Researcher: The target is a RidA family protein from Pseudomonadota: MIKAVNVGAGFPGVSTATLSGEGEILFLSGHCPTDSNGDVVKGDFEAQVRAVFENLKATLAEAGVGFEAVAKLTTYVAHFEPSMLPIFKKVRNSYVNEACPPASALVTVPMLYDPAVLIEIDGFAVVPRQPK

The starting binder is a nanobody, numbered sequentially along its chain: QVQLVESGGGSVQPGGSLRLSCVVSGYTIKDYELGWFRQVPGKGLEWVSGIYGFDGSSYYADSVKGRFTISQDNAKNTVYLQMNSLKPEDTAMYYCAADGGTQSSGNGFGYWGKGTQVTVSS

Co-folded model of the target and the binder:
């Protein structure tokens, strides 16, 4: 499945690298903090982070997996302020696999595709092959 | 400019207690996450505990749950680690670390102290 490969200690919510076994790669498009109607959720940065992770959860479920299959996440944050980082990390850590967290990067950007969007996340997962 | 200074290490018998302090300057702990790490000689760095500055909530590695407590004092800009029921395997150099810095692209803590030694032996 997914195995953490860490230089030194692992960090909560992040592996230095992840190594996959046999499986199919599921590439995750950028997920935005949208509700079921496609509108940007109301609320603060934390509300947007939770909405993105709920949208990722739904996408993973469509592939028959959960966050245990996620090998890598890349996070894009618009209008970055230092206080956003611990908020993001607390929410992320409540969703990702604690035993083997994904490899991760966070990049700050001036703006995402919609000025109201503060966070977008893409990545990939490894879906185990089912016996045929 | 950001400095983290640990203190409170020392030698103690098994079952004893120690309280580590991490005094932070050039950085407002309330706005960030801080944590404690340890390094056992001959082994890699191990994460021990973290605290989210914005709400004071804390979390722990399984090896220390129920024995260690992380806390913060925003007035003193200081983070603490209360270590109870200490075991020989808790012997390590303990480091305070803080979120931020150029190495902190979401992958870990970018600011580190120099460490304080904790030794648990009979």
């Amino acid at each position: 499945m997914i195995k953490a490969v860490n230089v030194g200690a692992g960090f909560p919510g992040v592996s230095t690298a992840t190594l996959s076994g046999e499986g199919e790669i599921l590439f995750l498009s950028g997920h935005c903090p949208t509700d079921s109607n496609g509108d940007v959720v109301k609320g603060d940065f934390e509300a947007q982070v939770r909405a993105v992770f709920e949208n990722l959860k739904a996408t993973l479920a469509e592939a028959g997996v959960g966050f245990e299959a996620v090998a890598k996440l890349t996070t894009y944050v618009a209008h970055f302020e230092p206080s956003m980082l611990p908020i993001f990390k607390k929410v992320r850590n409540s969703y990702v696999n604690e035993a083997c967290p994904p490899a991760s990067a966070l990049v700050t950007v001036p703006m995402l595709y919609d000025p109201a969007v503060l966070i977008e996340i893409d990545g990939f997962a490894v879906v185990p092959r089912q016996p045929k | 400019q950001v400095q983290l200074v640990e203190s409170g290490g020392g030698s103690v018998q098994p079952g004893g207690s120690l309280r580590l302090s991490c005094v932070v300057s050039g950085y407002t702990i309330k706005d960030y996450e801080l944590g404690w790490f340890r390094q056992v000689p001959g082994k890699g760095l191990e994460w021990v505990s973290g605290i989210y500055g914005f709400d004071g909530s804390s979390y722990y590695a399984d090896s220390v749950k129920g024995r260690f407590t992380i806390s913060q004092d925003n007035a003193k800009n200081t983070v603490y680690l209360q270590m109870n029921s200490l075991k020989p395997e808790d012997t390590a150099m303990y480091y305070c670390a803080a979120d931020g810095g150029t190495q902190s692209s979401g992958n870990g803590f970018g600011y580190w102290g120099k460490g304080t030694q904790v030794t648990v032996s009979s």

Modeller: Every structure and every effect on binding described here comes from computation, not experiment.

Researcher: Does swapping the binder's Phe54 to Ile make it less effective at binding?

Modeller: Yes, it is predicted to be less effective. Phe54, in CDR2, rests against Pro86, Ile87 and Lys90 on a target helix. With Ile, the complex cannot be placed reliably. A flat ring probably covers this patch better than a branched chain.

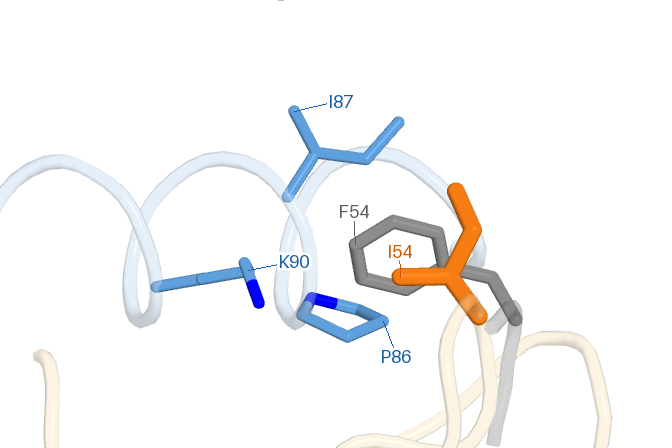
Phe54 to Ile beside target Pro86, Ile87 and Lys90, with the old side chain gray, the new one orange and target residues blue. The close-ups each come from a single predicted structure, whose polar contacts are dashed; a bond that most other predictions lack is treated as absent in the text.

Researcher: Would Asn107 to Thr, in CDR3, tighten or loosen the grip?

Modeller: Loosen it, in the prediction. Asn107 touches target Val14 and hydrogen-bonds to the backbone of target Ser104. The Thr variant has no dependable binding arrangement, perhaps because its shorter side chain cannot reach that backbone.

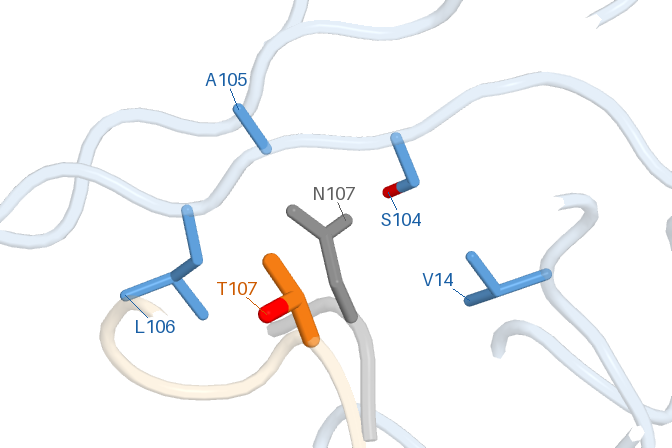
Asn107 to Thr near target Val14, Ser104, Ala105 and Leu106.

Researcher: What is the expected outcome of combining Phe54 to Leu, Ser105 to Ala and Asn107 to Ile?

Modeller: Probably diminished binding, with no trustworthy model of the complex. The variant gives up both the ring at 54 and the amide at 107. The binder's Ser105 bonds to target Leu106 through its backbone, which Ala could in principle still do. No single swap can be blamed.

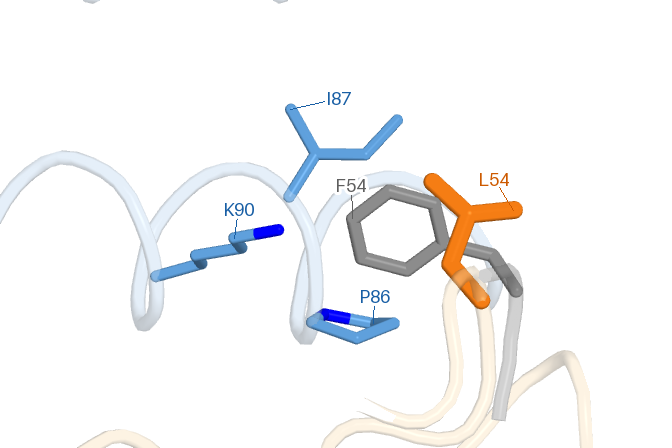
Phe54 to Leu beside target Pro86, Ile87 and Lys90.

Researcher: Does Gly106 to Met weaken or strengthen the association?

Modeller: It is predicted to strengthen it. This CDR3 glycine only grazes target Val14, Arg92 and Leu106, whereas Met lies against target Val14 and Ser104. Its flexible, nonpolar side chain plausibly fills space that glycine leaves empty. This variant becomes the parent sequence, the one that further swaps are made in and compared with.

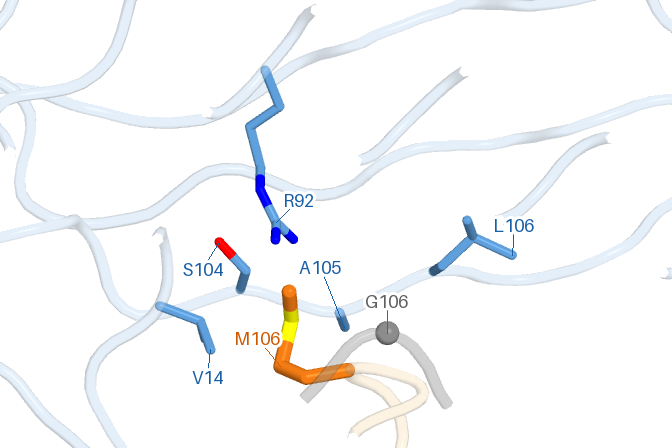
Gly106 to Met among target Val14, Arg92, Ser104, Ala105 and Leu106.

Researcher: For Phe109 to Ile, also in CDR3, which way does binding move?

Modeller: Sharply upward, by the computation. Phe109 contacts target Phe11, while Ile reaches both Gly10 and Phe11 in that loop. The binder also shifts: its Glu33 meets Phe11 and its framework Phe37 gains target Ala9 and Gly10, although Met106 leaves Val14. Removing a bulky ring may let the target loop nestle closer. Ile109 joins the parent sequence.

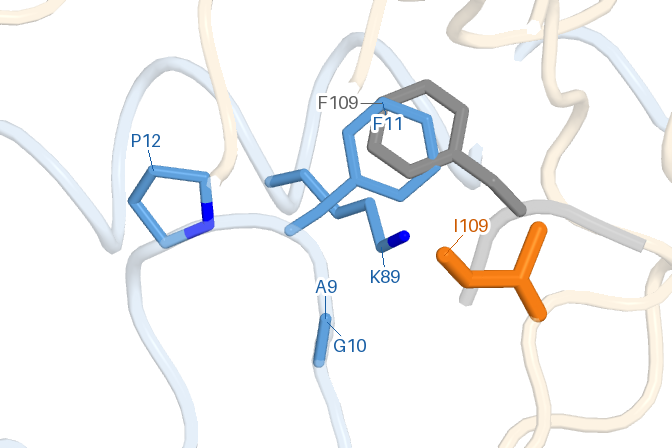
Phe109 to Ile beside the target loop from Ala9 to Pro12.

Researcher: Compared with the parent sequence, does Tyr52 to Asp improve binding?

Modeller: No, predicted binding declines steeply. Tyr52, in CDR2, lies across target Pro86, Lys89 and Lys90 and hydrogen-bonds to Asn93. Asp leaves the docking uncertain. An acid might seem suited to two lysines, but their long hydrocarbon stems apparently need the ring's broad surface.

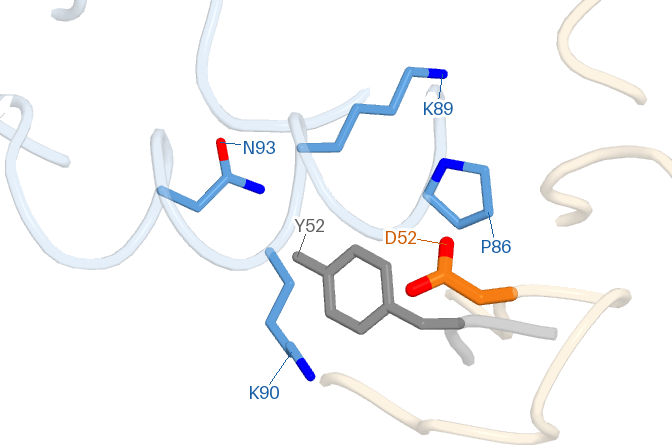
Tyr52 to Asp facing target Pro86, Lys89, Lys90 and Asn93.

Researcher: Does Tyr52 to His make the binder less effective?

Modeller: Yes, far less effective in the model, and no reliable complex emerges. His keeps a ring, but a smaller, more polar one, which probably cannot both cover the helix and reach target Asn93.

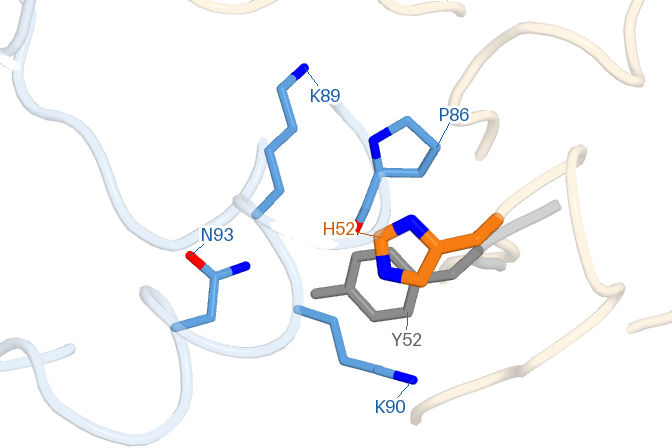
Tyr52 to His facing target Pro86, Lys89, Lys90 and Asn93.

Researcher: Would Gly100 to Ala tighten or loosen the grip?

Modeller: Neither, the prediction suggests. This CDR3 glycine has no consistent contact, and the added methyl only brushes target Leu85, seemingly too little to matter. The parent sequence keeps Gly for now.

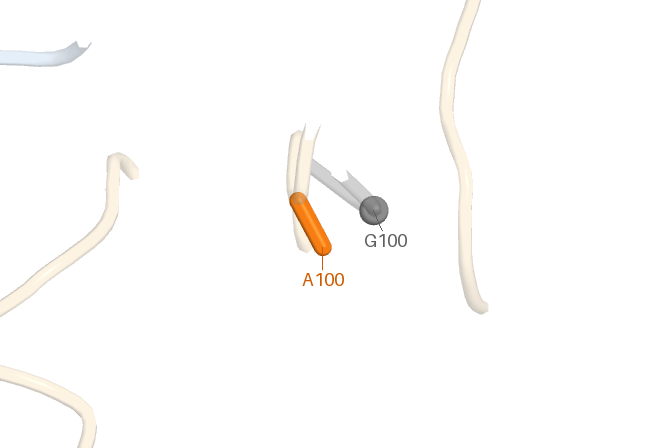
Gly100 to Ala, with no target residue close enough to be drawn.

Researcher: What is the expected outcome of Tyr32 to Pro, Tyr52 to Arg and Asp55 to Ser together?

Modeller: Probably much diminished binding, with no credible placement on the target. Tyr32, in CDR1, only skims target Pro82 and Pro86, but Pro could distort its loop. Arg52 would bring positive charge toward target Lys89 and Lys90, while Ser55 gives up CDR2's salt bridge to Lys90. Any of these could contribute.

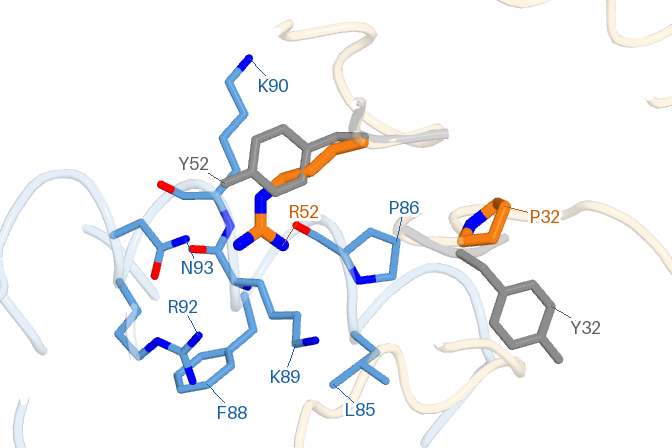
Tyr52 to Arg and Tyr32 to Pro, laid onto the parent's pose near target Pro86, Lys89, Lys90 and Asn93.

Researcher: Does Phe54 to Tyr weaken or strengthen the association?

Modeller: It is predicted to do neither. Tyr keeps the contacts with target Pro86, Ile87 and Lys90, and the binder's Met106 picks up target Val7. The shared six-membered ring seems to do the work, with the hydroxyl merely tolerated. Phe stays.

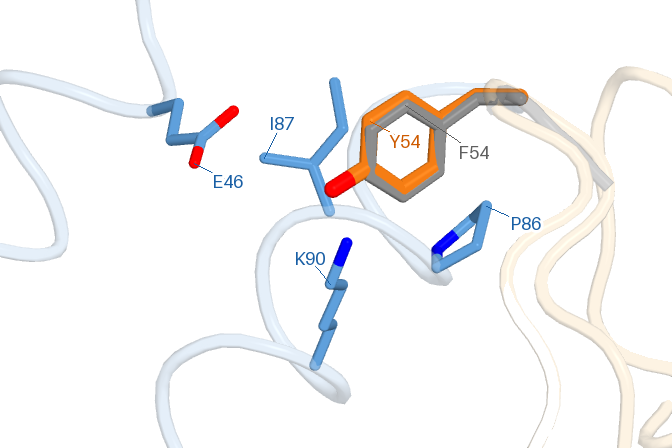
Phe54 to Tyr near target Glu46, Pro86, Ile87 and Lys90.

Researcher: For Phe54 to Trp, what is the direction of any change?

Modeller: Steeply downward: modelled binding deteriorates, and the binder's position becomes uncertain. Being aromatic is evidently not enough. The double ring may be too large for the patch that Phe and Tyr fit.

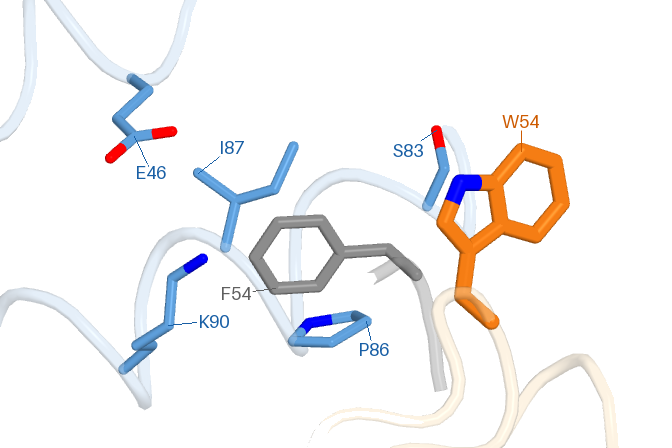
Phe54 to Trp near target Glu46, Ser83, Pro86, Ile87 and Lys90.

Researcher: Does Ser57 to Asn improve on the parent sequence?

Modeller: No, computed binding declines. Ser57, in CDR2, hydrogen-bonds to target Lys90, whereas Asn makes only glancing contact with it. The small hydroxyl appears better positioned for that lysine than the longer amide.

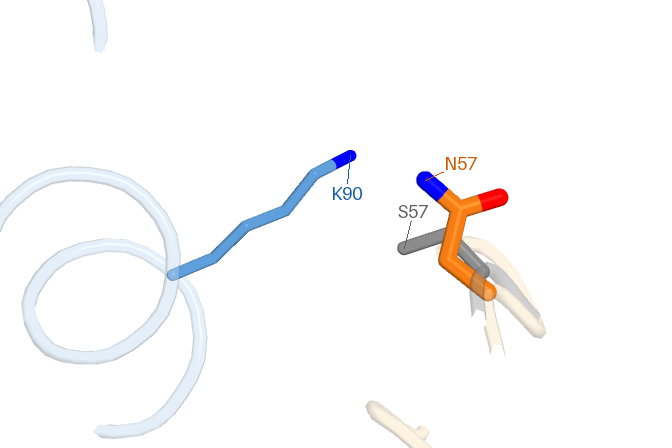
Ser57 to Asn beside target Lys90.

Researcher: Does Ile109 to Trp make the binder less effective?

Modeller: Yes, less effective by prediction. Trp touches target Phe11 but not Gly10, and the binder shifts. Its Glu33 loses Phe11, and its Phe37 loses Ala9 and Gly10, undoing the gains that came with Ile. Binder Asp99 gains target Leu85, but binder Asp62 approaches the like-charged target Glu98. A large ring here again seems to hold the target loop away.

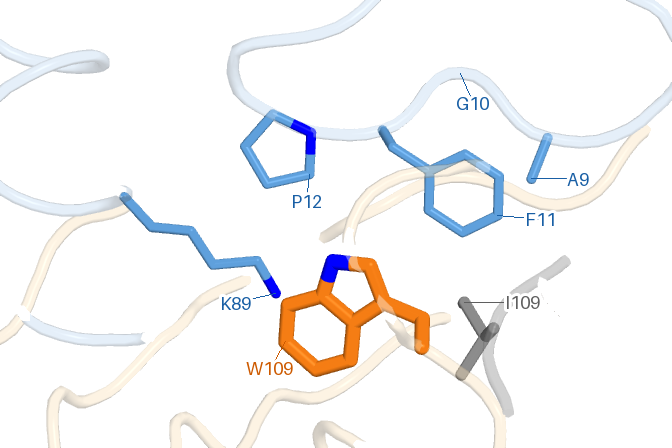
Ile109 to Trp beside the target loop from Ala9 to Pro12.

Researcher: Would Ser105 to Gln tighten or loosen the grip?

Modeller: Likely neither, going by the model. In the current parent sequence, this CDR3 serine only grazes target Thr16, and Gln just brushes target Ala105 and Leu106. One marginal contact is traded for another, and Ser stays.

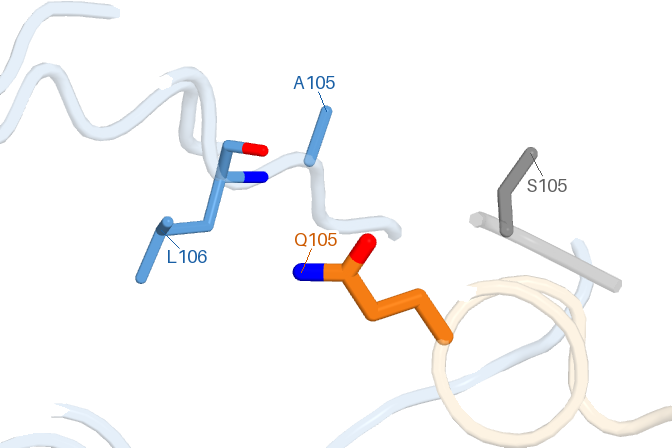
Ser105 to Gln near target Ala105 and Leu106, with the old binder laid onto the new pose.

Researcher: What is the expected outcome of Ile109 to Gln?

Modeller: Probably unchanged binding. Ile's contacts with target Gly10 and Phe11 disappear and Gln makes no lasting ones, so the contacts alone don't explain this. It suggests that Ile's advantage comes mostly from the absence of a bulky ring. Ile is retained.

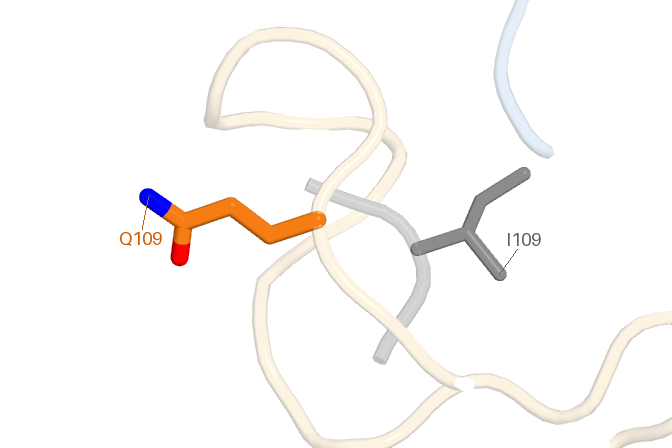
Ile109 to Gln, with the old binder laid onto the new pose and no target residue close enough to be drawn.

Researcher: Do Tyr32 to Phe, Gly100 to Ala and Thr102 to Glu together weaken or strengthen the association?

Modeller: They strengthen it, in the prediction. In CDR3, Thr102 has no regular partner, but Glu forms salt bridges with target Lys89 and Arg92. It also hydrogen-bonds to target Ser104 and lies along that strand through Ala105 and Leu106. Phe32 only skims target Pro86, Ala100 brushes Leu85, and binder Asp31 gains a hydrogen bond to the backbone of target Ser83.

A long acid suits those two basic residues, and Ala100 alone makes little difference, so Glu102 is the likeliest contributor, though no variant isolates it. All three swaps enter the parent sequence.

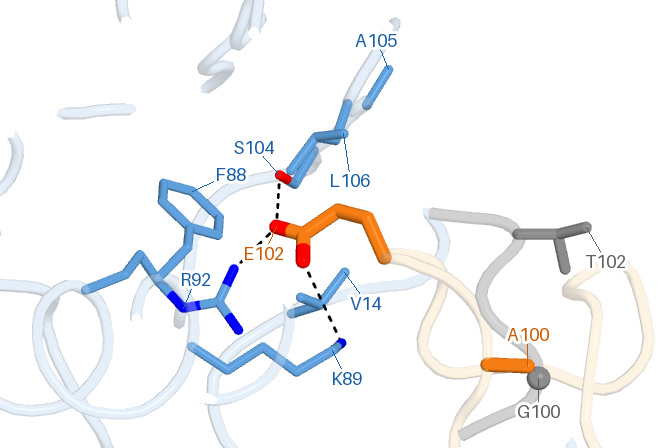
Thr102 to Glu and Gly100 to Ala near target Lys89, Arg92, Ser104, Ala105 and Leu106, with the old binder laid onto the new pose.

Researcher: For Phe54 to Lys, which way does binding move?

Modeller: Far downward, as computed, with no convincing complex. Lys removes the ring that covers target Pro86 and Ile87 and would put a positive charge beside target Lys90. Both plausibly hurt.

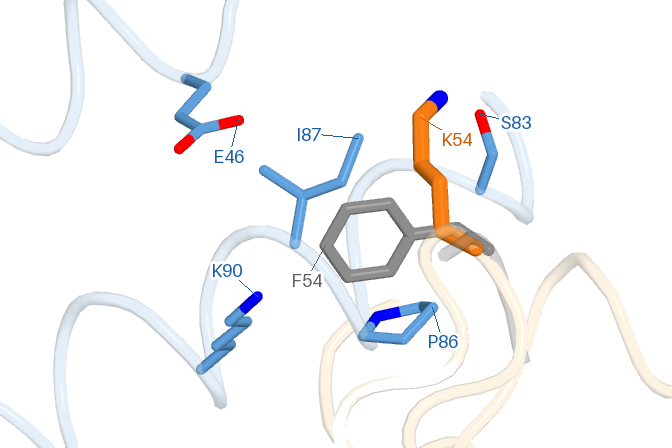
Phe54 to Lys, laid onto the parent's pose near target Glu46, Pro86, Ile87 and Lys90.

Researcher: Against the parent sequence, does Gln103 to Arg improve binding?

Modeller: No, predicted binding is on a par. This CDR3 glutamine only lightly touches target Val14, and Arg finds no stable partner, so little seems to be at stake. Gln stays.

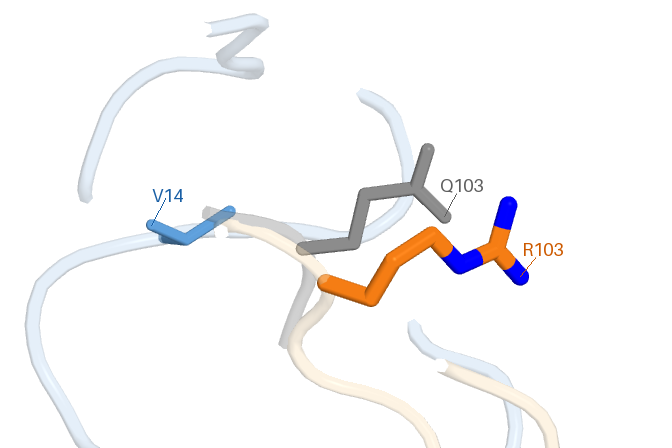
Gln103 to Arg near target Val14.

Researcher: Which design is best overall?

Modeller: The one carrying Tyr32 to Phe, Gly100 to Ala, Thr102 to Glu, Gly106 to Met and Phe109 to Ile. It is predicted to bind far better than the start, with a confidently modelled interface.

Its sequence is: QVQLVESGGGSVQPGGSLRLSCVVSGYTIKDFELGWFRQVPGKGLEWVSGIYGFDGSSYYADSVKGRFTISQDNAKNTVYLQMNSLKPEDTAMYYCAADAGEQSSMNGIGYWGKGTQVTVSS

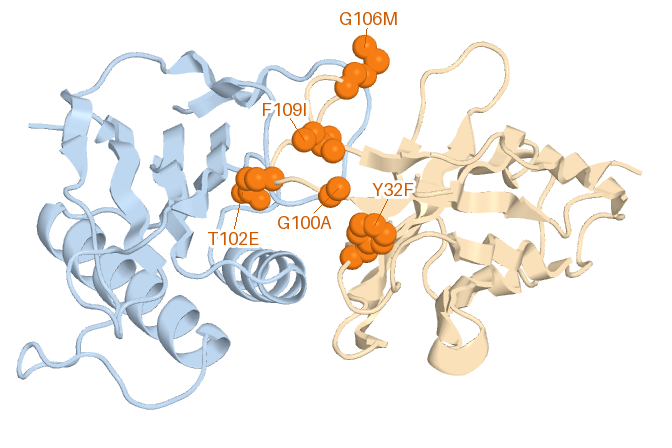
The whole final complex, with the target pale blue, the binder pale orange and the side chains that differ from the start as orange spheres.

Researcher: What does this target want from a binder?

Modeller: Along the target helix from Pro86 to Asn93, the predictions favor closely fitted rings: Tyr at binder position 52, and Phe or Tyr at 54. They also favor acids and small polar groups facing its basic residues. The binder's Asp55 and Ser57 engage Lys90, Asp99 engages Lys89, and Glu102 bridges Lys89 and Arg92.

The target loop from Ala9 to Pro12 sits on a largely nonpolar bed formed by the binder's framework Phe37, Leu45, Trp47 and Tyr59, with CDR3's Ala97. Position 109 does best without a ring, as Ile or Gln. Met is favored over Gly at 106, although neither Met106 nor Ile109 is a prominent contact in the final model. Binder positions 100, 103 and 105 each tolerate the single swap tried.

The predictions argue against Asp or His at 52, Ile, Trp or Lys at 54, Asn at 57, Thr at 107 and large aromatic side chains at 109.